The starting design is a 79-residue minibinder that lays two of its helices against a helix of its target, a RidA family protein. The structures and binding effects described here are all computed, and none has been measured.

Target sequence: MEIIHVNPDSLHKNPAFSQGILVRGDHDTLYIGGQNGTDASGAIIEGGAGAQSAQAMRNVLAVLEEVGADASNVVRLAIHLHPDASLEEAFGGAMQVWGGVPSTVTVLRVAPVRPEALVEVDAVAVVPRA

Starting binder sequence: SIPGFTDEETARPLRSFANFAFWLADQYGVENPTDEQLAEIVVKMMIQYFGVKDPDDPEVLAGLYDMARSMVRKVRAEQ

The two are predicted to dock like this:
């Protein structure tokens, strides 16, 4: 399995993201469903967009850990941010947990279904075939 | 420096926040963003990232803004 970051020189620079990722060779694909900023009880934690974003990323990492993967295995992140949430707070909170590992990323302003939810993250990861 | 973090532990994310602030201003069509406009964005990210405990304290805020302006000026000079 080989993960290749594809950043054409013809596109503008964005050091926080990859323009594309190409995966070569045998691998398993993990689809990570939407993660809110929920604790183990399923309650959305307090503290606003930064706290919820950090917790959502911890939940993504917890799913990855179940298959022996980490953030470097994630080839796609989709981040859904409530229209009223601070992007700066959400980014700061997410980065505290994710540590700036580059992936392909989409960020949209859209209300998650849960009334208290300021953020929802889904992801796709690739793992070496056992 | 920020309590509980080394100078390097502070500088690395601070550069990322400055780069993000320039990107965000560009996305919103803000022409020639001032150091203060960019520093405000950076300070909001710093408060969340570093877990700043007294973010409304004027002395704490002044220190955060000083660090943010310094990094914004450095990144601007590199463009």
């Amino acid at each position: 399995m080989e993960i290749i970051h594809v950043n054409p020189d013809s596109l503008h620079k964005n050091p926080a993201f990859s323009q594309g990722i190409l995966v070569r060779g045998d691998h398993d694909t993990l689809y990570i469903g939407g993660q809110n900023g929920t604790d183990a009880s399923g309650a959305i934690i307090e503290g606003g967009a930064g706290a919820q974003s950090a917790q959502a990323m911890r939940n993504v990492l917890a799913v990855l850990e179940e298959v022996g993967a980490d953030a470097s295995n994630v080839v796609r992140l989709a981040i859904h941010l409530h229209p009223d949430a601070s992007l700066e707070e959400a980014f700061g909170g997410a980065m505290q947990v994710w540590g700036g590992v580059p992936s392909t990323v989409t960020v949209l302003r859209v209300a998650p279904v849960r009334p208290e939810a300021l953020v929802e993250v889904d992801a796709v990861a690739v793992v070496p075939r056992a | 420096s920020i309590p509980g973090f080394t100078d390097e532990e502070t500088a690395r994310p601070l550069r990322s926040f400055a780069n993000f602030a320039f990107w965000l201003a560009d996305q919103y069509g803000v022409e020639n963003p001032t150091d203060e406009q960019l520093a405000e964005i950076v300070v909001k990210m710093m408060i969340q990232y570093f877990g700043v405990k007294d973010p409304d304290d004027p002395e704490v805020l002044a220190g955060l803004y000083d660090m943010a302006r310094s990094m914004v000026r450095k990144v601007r000079a590199e463009q």

From the binder's first helix, Ser16, Phe17 and Phe20 cover a nonpolar patch formed by target Leu87, Phe91 and Met95. From the second, Ile41, Lys44 and Met45 gather around target Glu88, with Met45 also reaching Phe91. Further along, binder Gln48 lies over target Gly50, Glu89 and Gly92, while binder Tyr49 meets target Met95 and Gln96.

The first variant, I41V+K44H, alters two second-helix residues that both rest against target Glu88. Predicted binding is weaker, and the starting design remains the incumbent, the best design so far. The variant yields no reliable model of the complex, so its contacts cannot be read, and this comparison cannot assign the loss to either mutation.

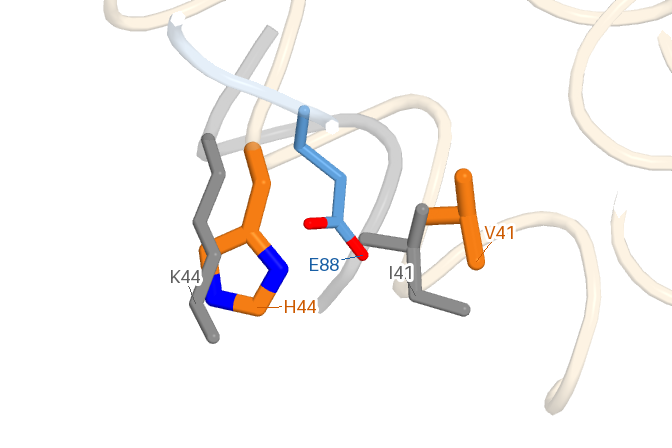
I41V+K44H beside target Glu88, with old side chains in gray, new ones in orange and target residues in blue. These views use one predicted model apiece and draw its polar contacts as dashes; the text goes by what most predictions agree on, which may be fewer bonds.

Y28W enlarges a first-helix aromatic residue that only grazes target Arg109. Predicted binding is essentially unchanged, and tyrosine stays. The tryptophan brushes target Glu88 instead, and neither ring seems engaged enough for the exchange to matter.

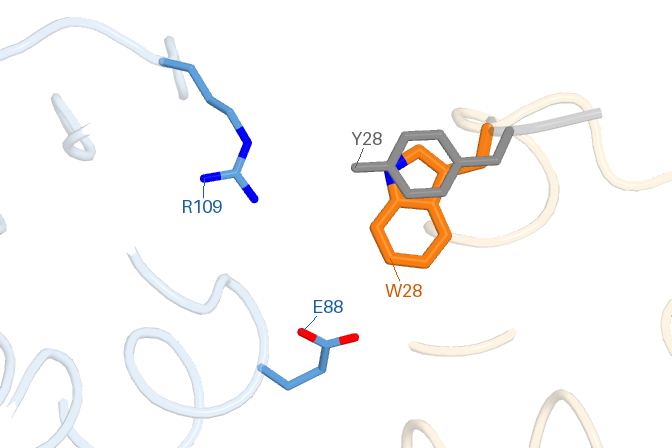
Y28W with target Glu88 and Arg109.

Binder Trp23, also on the first helix, has marginal contact with target His12 and Asn14. The W23Y variant comes out about level in the prediction and is set aside. Tyrosine settles against target Asn14 and Phe17, but binder Phe20 loses touch with target Leu87, so gain and loss may cancel.

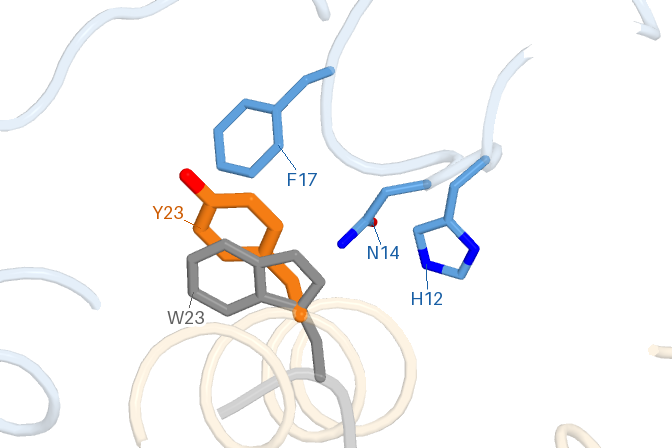
W23Y near target His12, Asn14 and Phe17.

Q48V puts a short, branched side chain in place of the glutamine lying across target Gly50, Glu89 and Gly92. The mutation is expected to enhance affinity and is carried forward. Valine keeps the same partners, while binder Ser16 eases away from target Met95, so the contacts alone do not explain the gain. Glycines leave the target backbone exposed, and a compact nonpolar group may cover it at less cost than a flexible amide that must shed water.

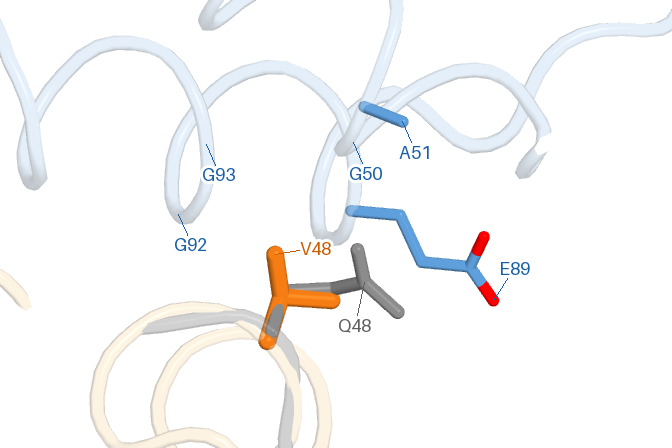
Q48V with target Gly50, Glu89, Gly92 and their neighbors.

On the first helix, S16I replaces the serine that now only skims target Met95. Predicted binding is improved, and Ile16 joins Val48 in the incumbent. Isoleucine presses against both Phe91 and Met95 of the target. Burying more of this hydrophobic patch probably outweighs the contact that binder Trp23 gives up with target Asn14 and Phe17.

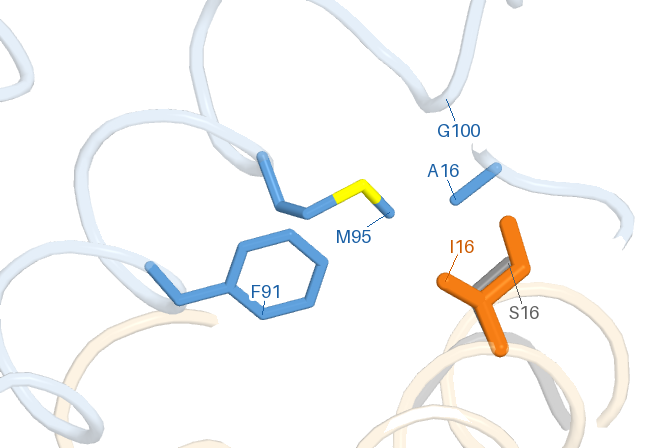
S16I among target Ala16, Phe91, Met95 and Gly100.

I41V, now on its own, trims one carbon from the isoleucine next to target Glu88. The change is computed to be roughly neutral and is not kept. Valine still reaches the glutamate, which suggests that the extra carbon contributes little.

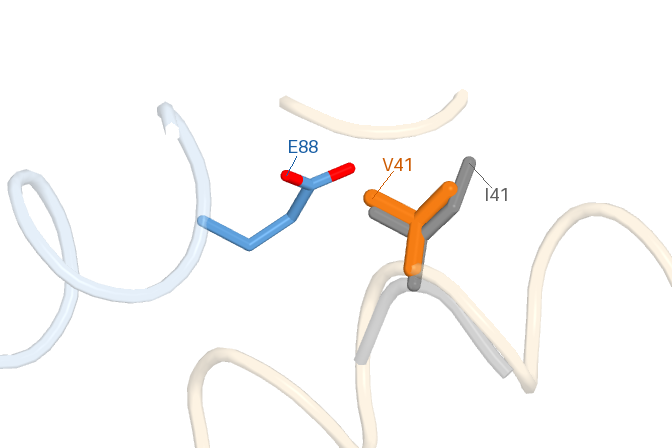
I41V next to target Glu88.

F17P+N19S changes two first-helix residues: binder Phe17, which sits on target Phe91 and Met95, and binder Asn19, which touches target Pro15. The variant comes out far behind in the prediction and is dropped. Proline retains only Met95, while serine keeps Pro15 and adds a backbone hydrogen bond to target Asn14. Binder Ile16, Phe20 and Ile41 lose target Phe91, Leu87 and Glu88, respectively, and new contacts, including a hydrogen bond from binder Tyr28 to Glu88, do not compensate. Proline is the likelier cause, since it removes an aromatic ring and tends to distort helices, but the two mutations are not separated.

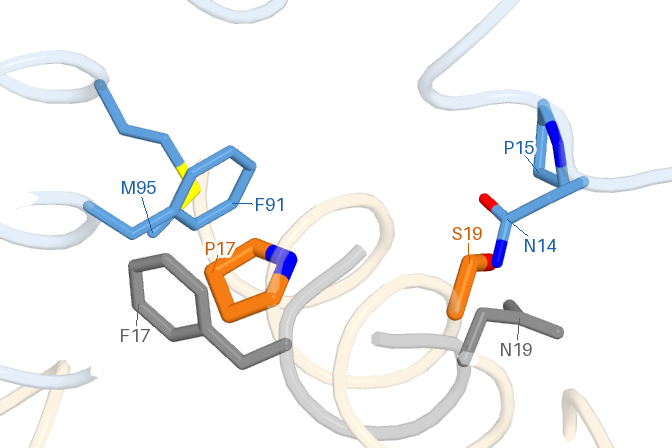
F17P+N19S with target Asn14, Pro15, Phe91 and Met95.

I41S exchanges the isoleucine beside target Glu88 for a small polar residue. Predicted binding is stronger, and the incumbent takes on Ser41. Serine stays in contact with the glutamate and forms a hydrogen bond to it. A carboxylate plausibly prefers a polar neighbor to a hydrocarbon that screens it from water.

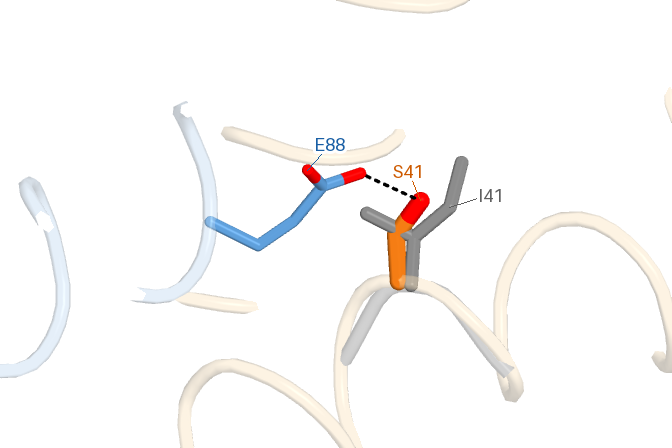
I41S alongside target Glu88.

S41N then swaps that serine, with its hydrogen bond to target Glu88, for a longer amide. Predicted affinity hardly moves, so serine is retained. Asparagine makes only glancing contact and lacks the hydrogen bond. The advantage over isoleucine and valine may therefore lie in polarity more than in one particular bond.

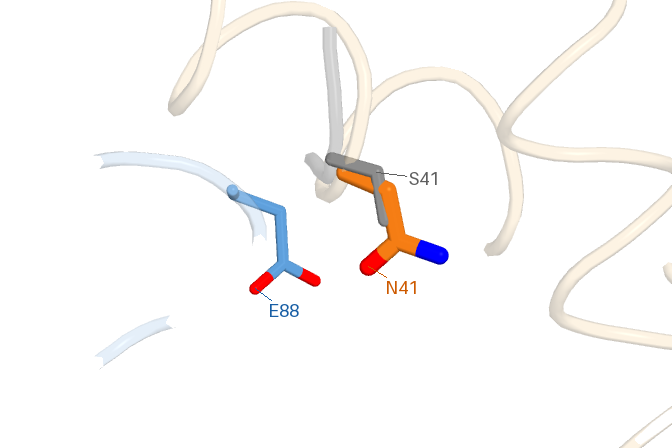
S41N and target Glu88.

K44H, taken singly, puts an imidazole ring in place of the lysine that lies along target Glu88. This mutation is expected to reduce affinity, and lysine stays. Histidine still touches the glutamate, so the contacts offer no clear cause, though the rigid ring may fit less comfortably than an aliphatic chain. The result suggests that histidine also accounts for the earlier loss with I41V+K44H.

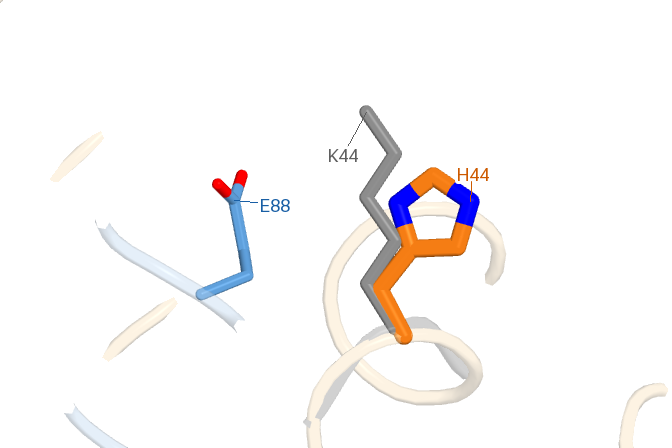
K44H beside target Glu88.

K44I replaces the same lysine, next to target Glu88, with an uncharged, branched side chain. Binding is predicted to be about the same, and the incumbent stands. Isoleucine contacts target Glu88 and Glu89. The positive charge thus appears dispensable, and the histidine penalty more likely reflects shape than lost electrostatic attraction.

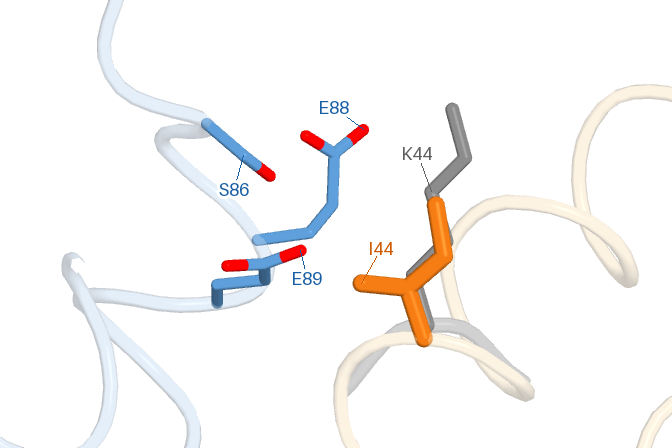
K44I with target Ser86, Glu88 and Glu89.

F17Y adds a hydroxyl to binder Phe17, whose ring in the incumbent rests on target Phe91, Gly92 and Met95. Predicted binding is sharply reduced, and phenylalanine is kept. Tyrosine holds Phe91 and Met95 but no longer lies against Gly92. The site probably offers neither room nor a polar partner for the hydroxyl, which would be costly to bury.

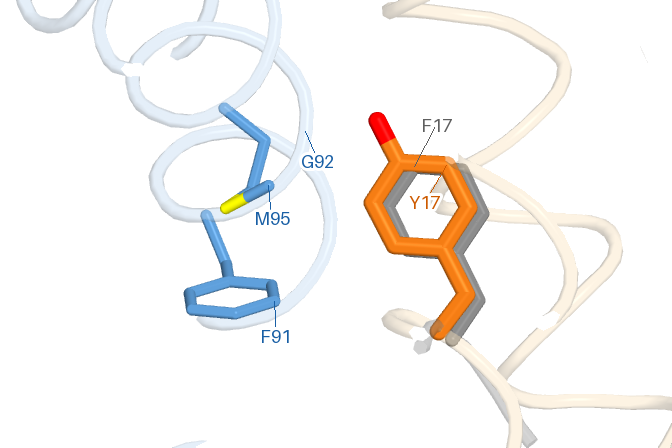
F17Y against target Phe91, Gly92 and Met95.

R15N+Y28R alters binder Arg15, which has no consistent target partner, and binder Tyr28, which lightly touches target Leu87 and Arg109. The pair comes out ahead in the prediction, and both mutations enter the incumbent. Asn15 just grazes target Pro15, while Arg28 forms a salt bridge with target Glu88, although it also approaches the positively charged Arg109. The salt bridge is a tempting explanation, but neither mutation is tested alone, so the credit belongs to the pair.

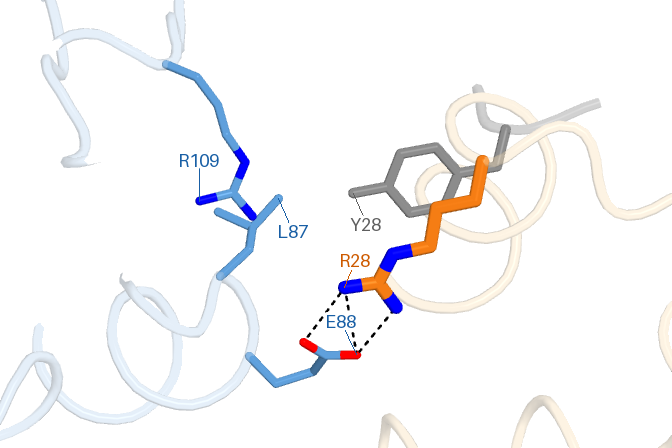
The Y28R mutation with target Leu87, Glu88 and Arg109.

Binder Phe20 spans target Phe17, Leu87 and Phe91, and F20I makes it smaller and aliphatic. The computed effect is about neutral, and the mutation is not adopted. Isoleucine touches only Phe91, which binder Ile16 and Phe17 now release. Meanwhile binder Trp23 gains target Phe17 and Phe91, and binder Asn19 makes a backbone hydrogen bond to target Asn14. This repacking may make up for the missing ring.

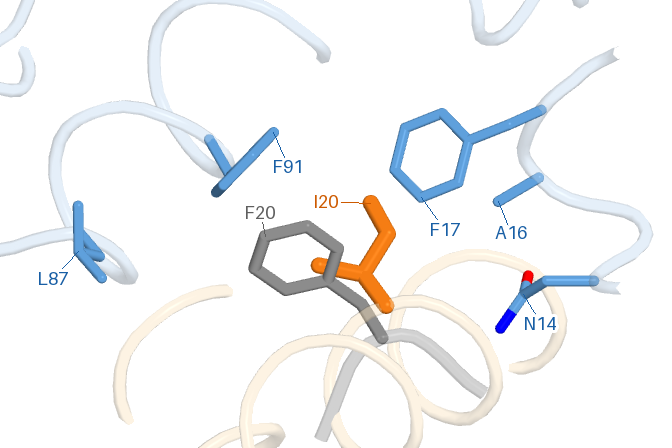
F20I among target Asn14, Ala16, Phe17, Leu87 and Phe91.

I16N+S41V involves both helices. Binder Ile16 contacts target Ala16, Phe91 and Met95 and has a backbone hydrogen bond to target Asn14, while binder Ser41 is hydrogen-bonded to target Glu88. The combination is computed to be strongly unfavorable and is discarded. Asn16 keeps only Met95, and Val41 touches Glu88 without bonding to it. Binder Arg12 also loses its hydrogen bond to the backbone of target Gly99, and binder Phe17 and Leu24 part from target Gly92 and Glu88, respectively. Both mutations may contribute, since one puts a polar group on the hydrophobic patch and the other returns hydrocarbon to the carboxylate.

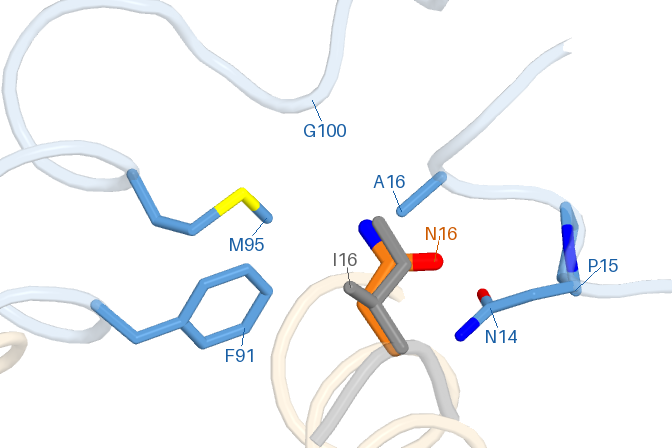
The I16N mutation with target Asn14, Ala16, Phe91, Met95 and nearby residues.

R28K keeps the positive charge of the arginine that pairs with target Glu88 and sits near target Arg109. Predicted binding is effectively unchanged, and arginine remains. Lysine finds no lasting target contact, and binder Leu24 comes away from Glu88. Losing the salt bridge costs little, perhaps because repulsion from Arg109 is relieved too, or because the bridge is not the main source of the gain from R15N+Y28R.

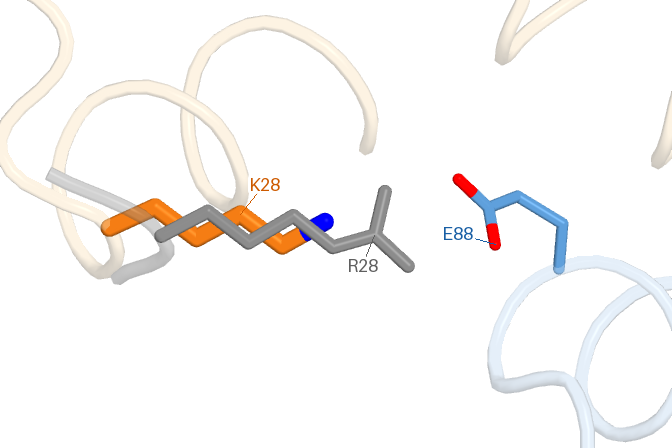
R28K near target Glu88.

The best design of the series carries R15N+S16I+Y28R+I41S+Q48V. Its predicted binding is far stronger than that of the starting design, and its interface is modelled with confidence.

Final binder sequence: SIPGFTDEETARPLNIFANFAFWLADQRGVENPTDEQLAESVVKMMIVYFGVKDPDDPEVLAGLYDMARSMVRKVRAEQ

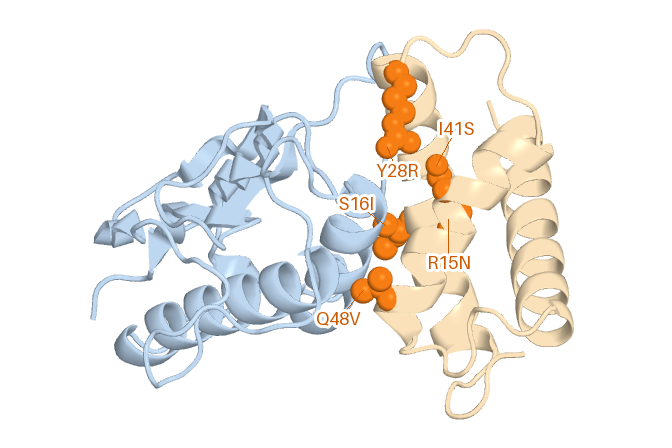
The final complex, with the target in pale blue, the binder in pale orange and the side chains that differ from the start as orange spheres.

Against this target, the predictions favor a hydrophobic face on the binder's first helix, covering target Leu87, Phe91 and Met95. Binder position 16 does better with isoleucine than with serine. Position 17 calls for phenylalanine, with even tyrosine heavily penalized, whereas position 20 accepts either phenylalanine or isoleucine. On the second helix, valine at 48 suits the surface over target Gly50 and Gly92. Binder Arg12, Leu24, Met45 and Tyr49 also support the modelled interface, but their preferences are untested.

Around target Glu88, the predictions favor a small polar residue, serine or asparagine, at binder position 41, and lysine or isoleucine at 44. Asparagine at 15 together with arginine or lysine at 28 is also favored, with no evident need for a salt bridge. The choices to avoid are histidine at 44, hydrocarbon at 41, and polar groups, or probably proline, where the first helix meets the target's hydrophobic patch.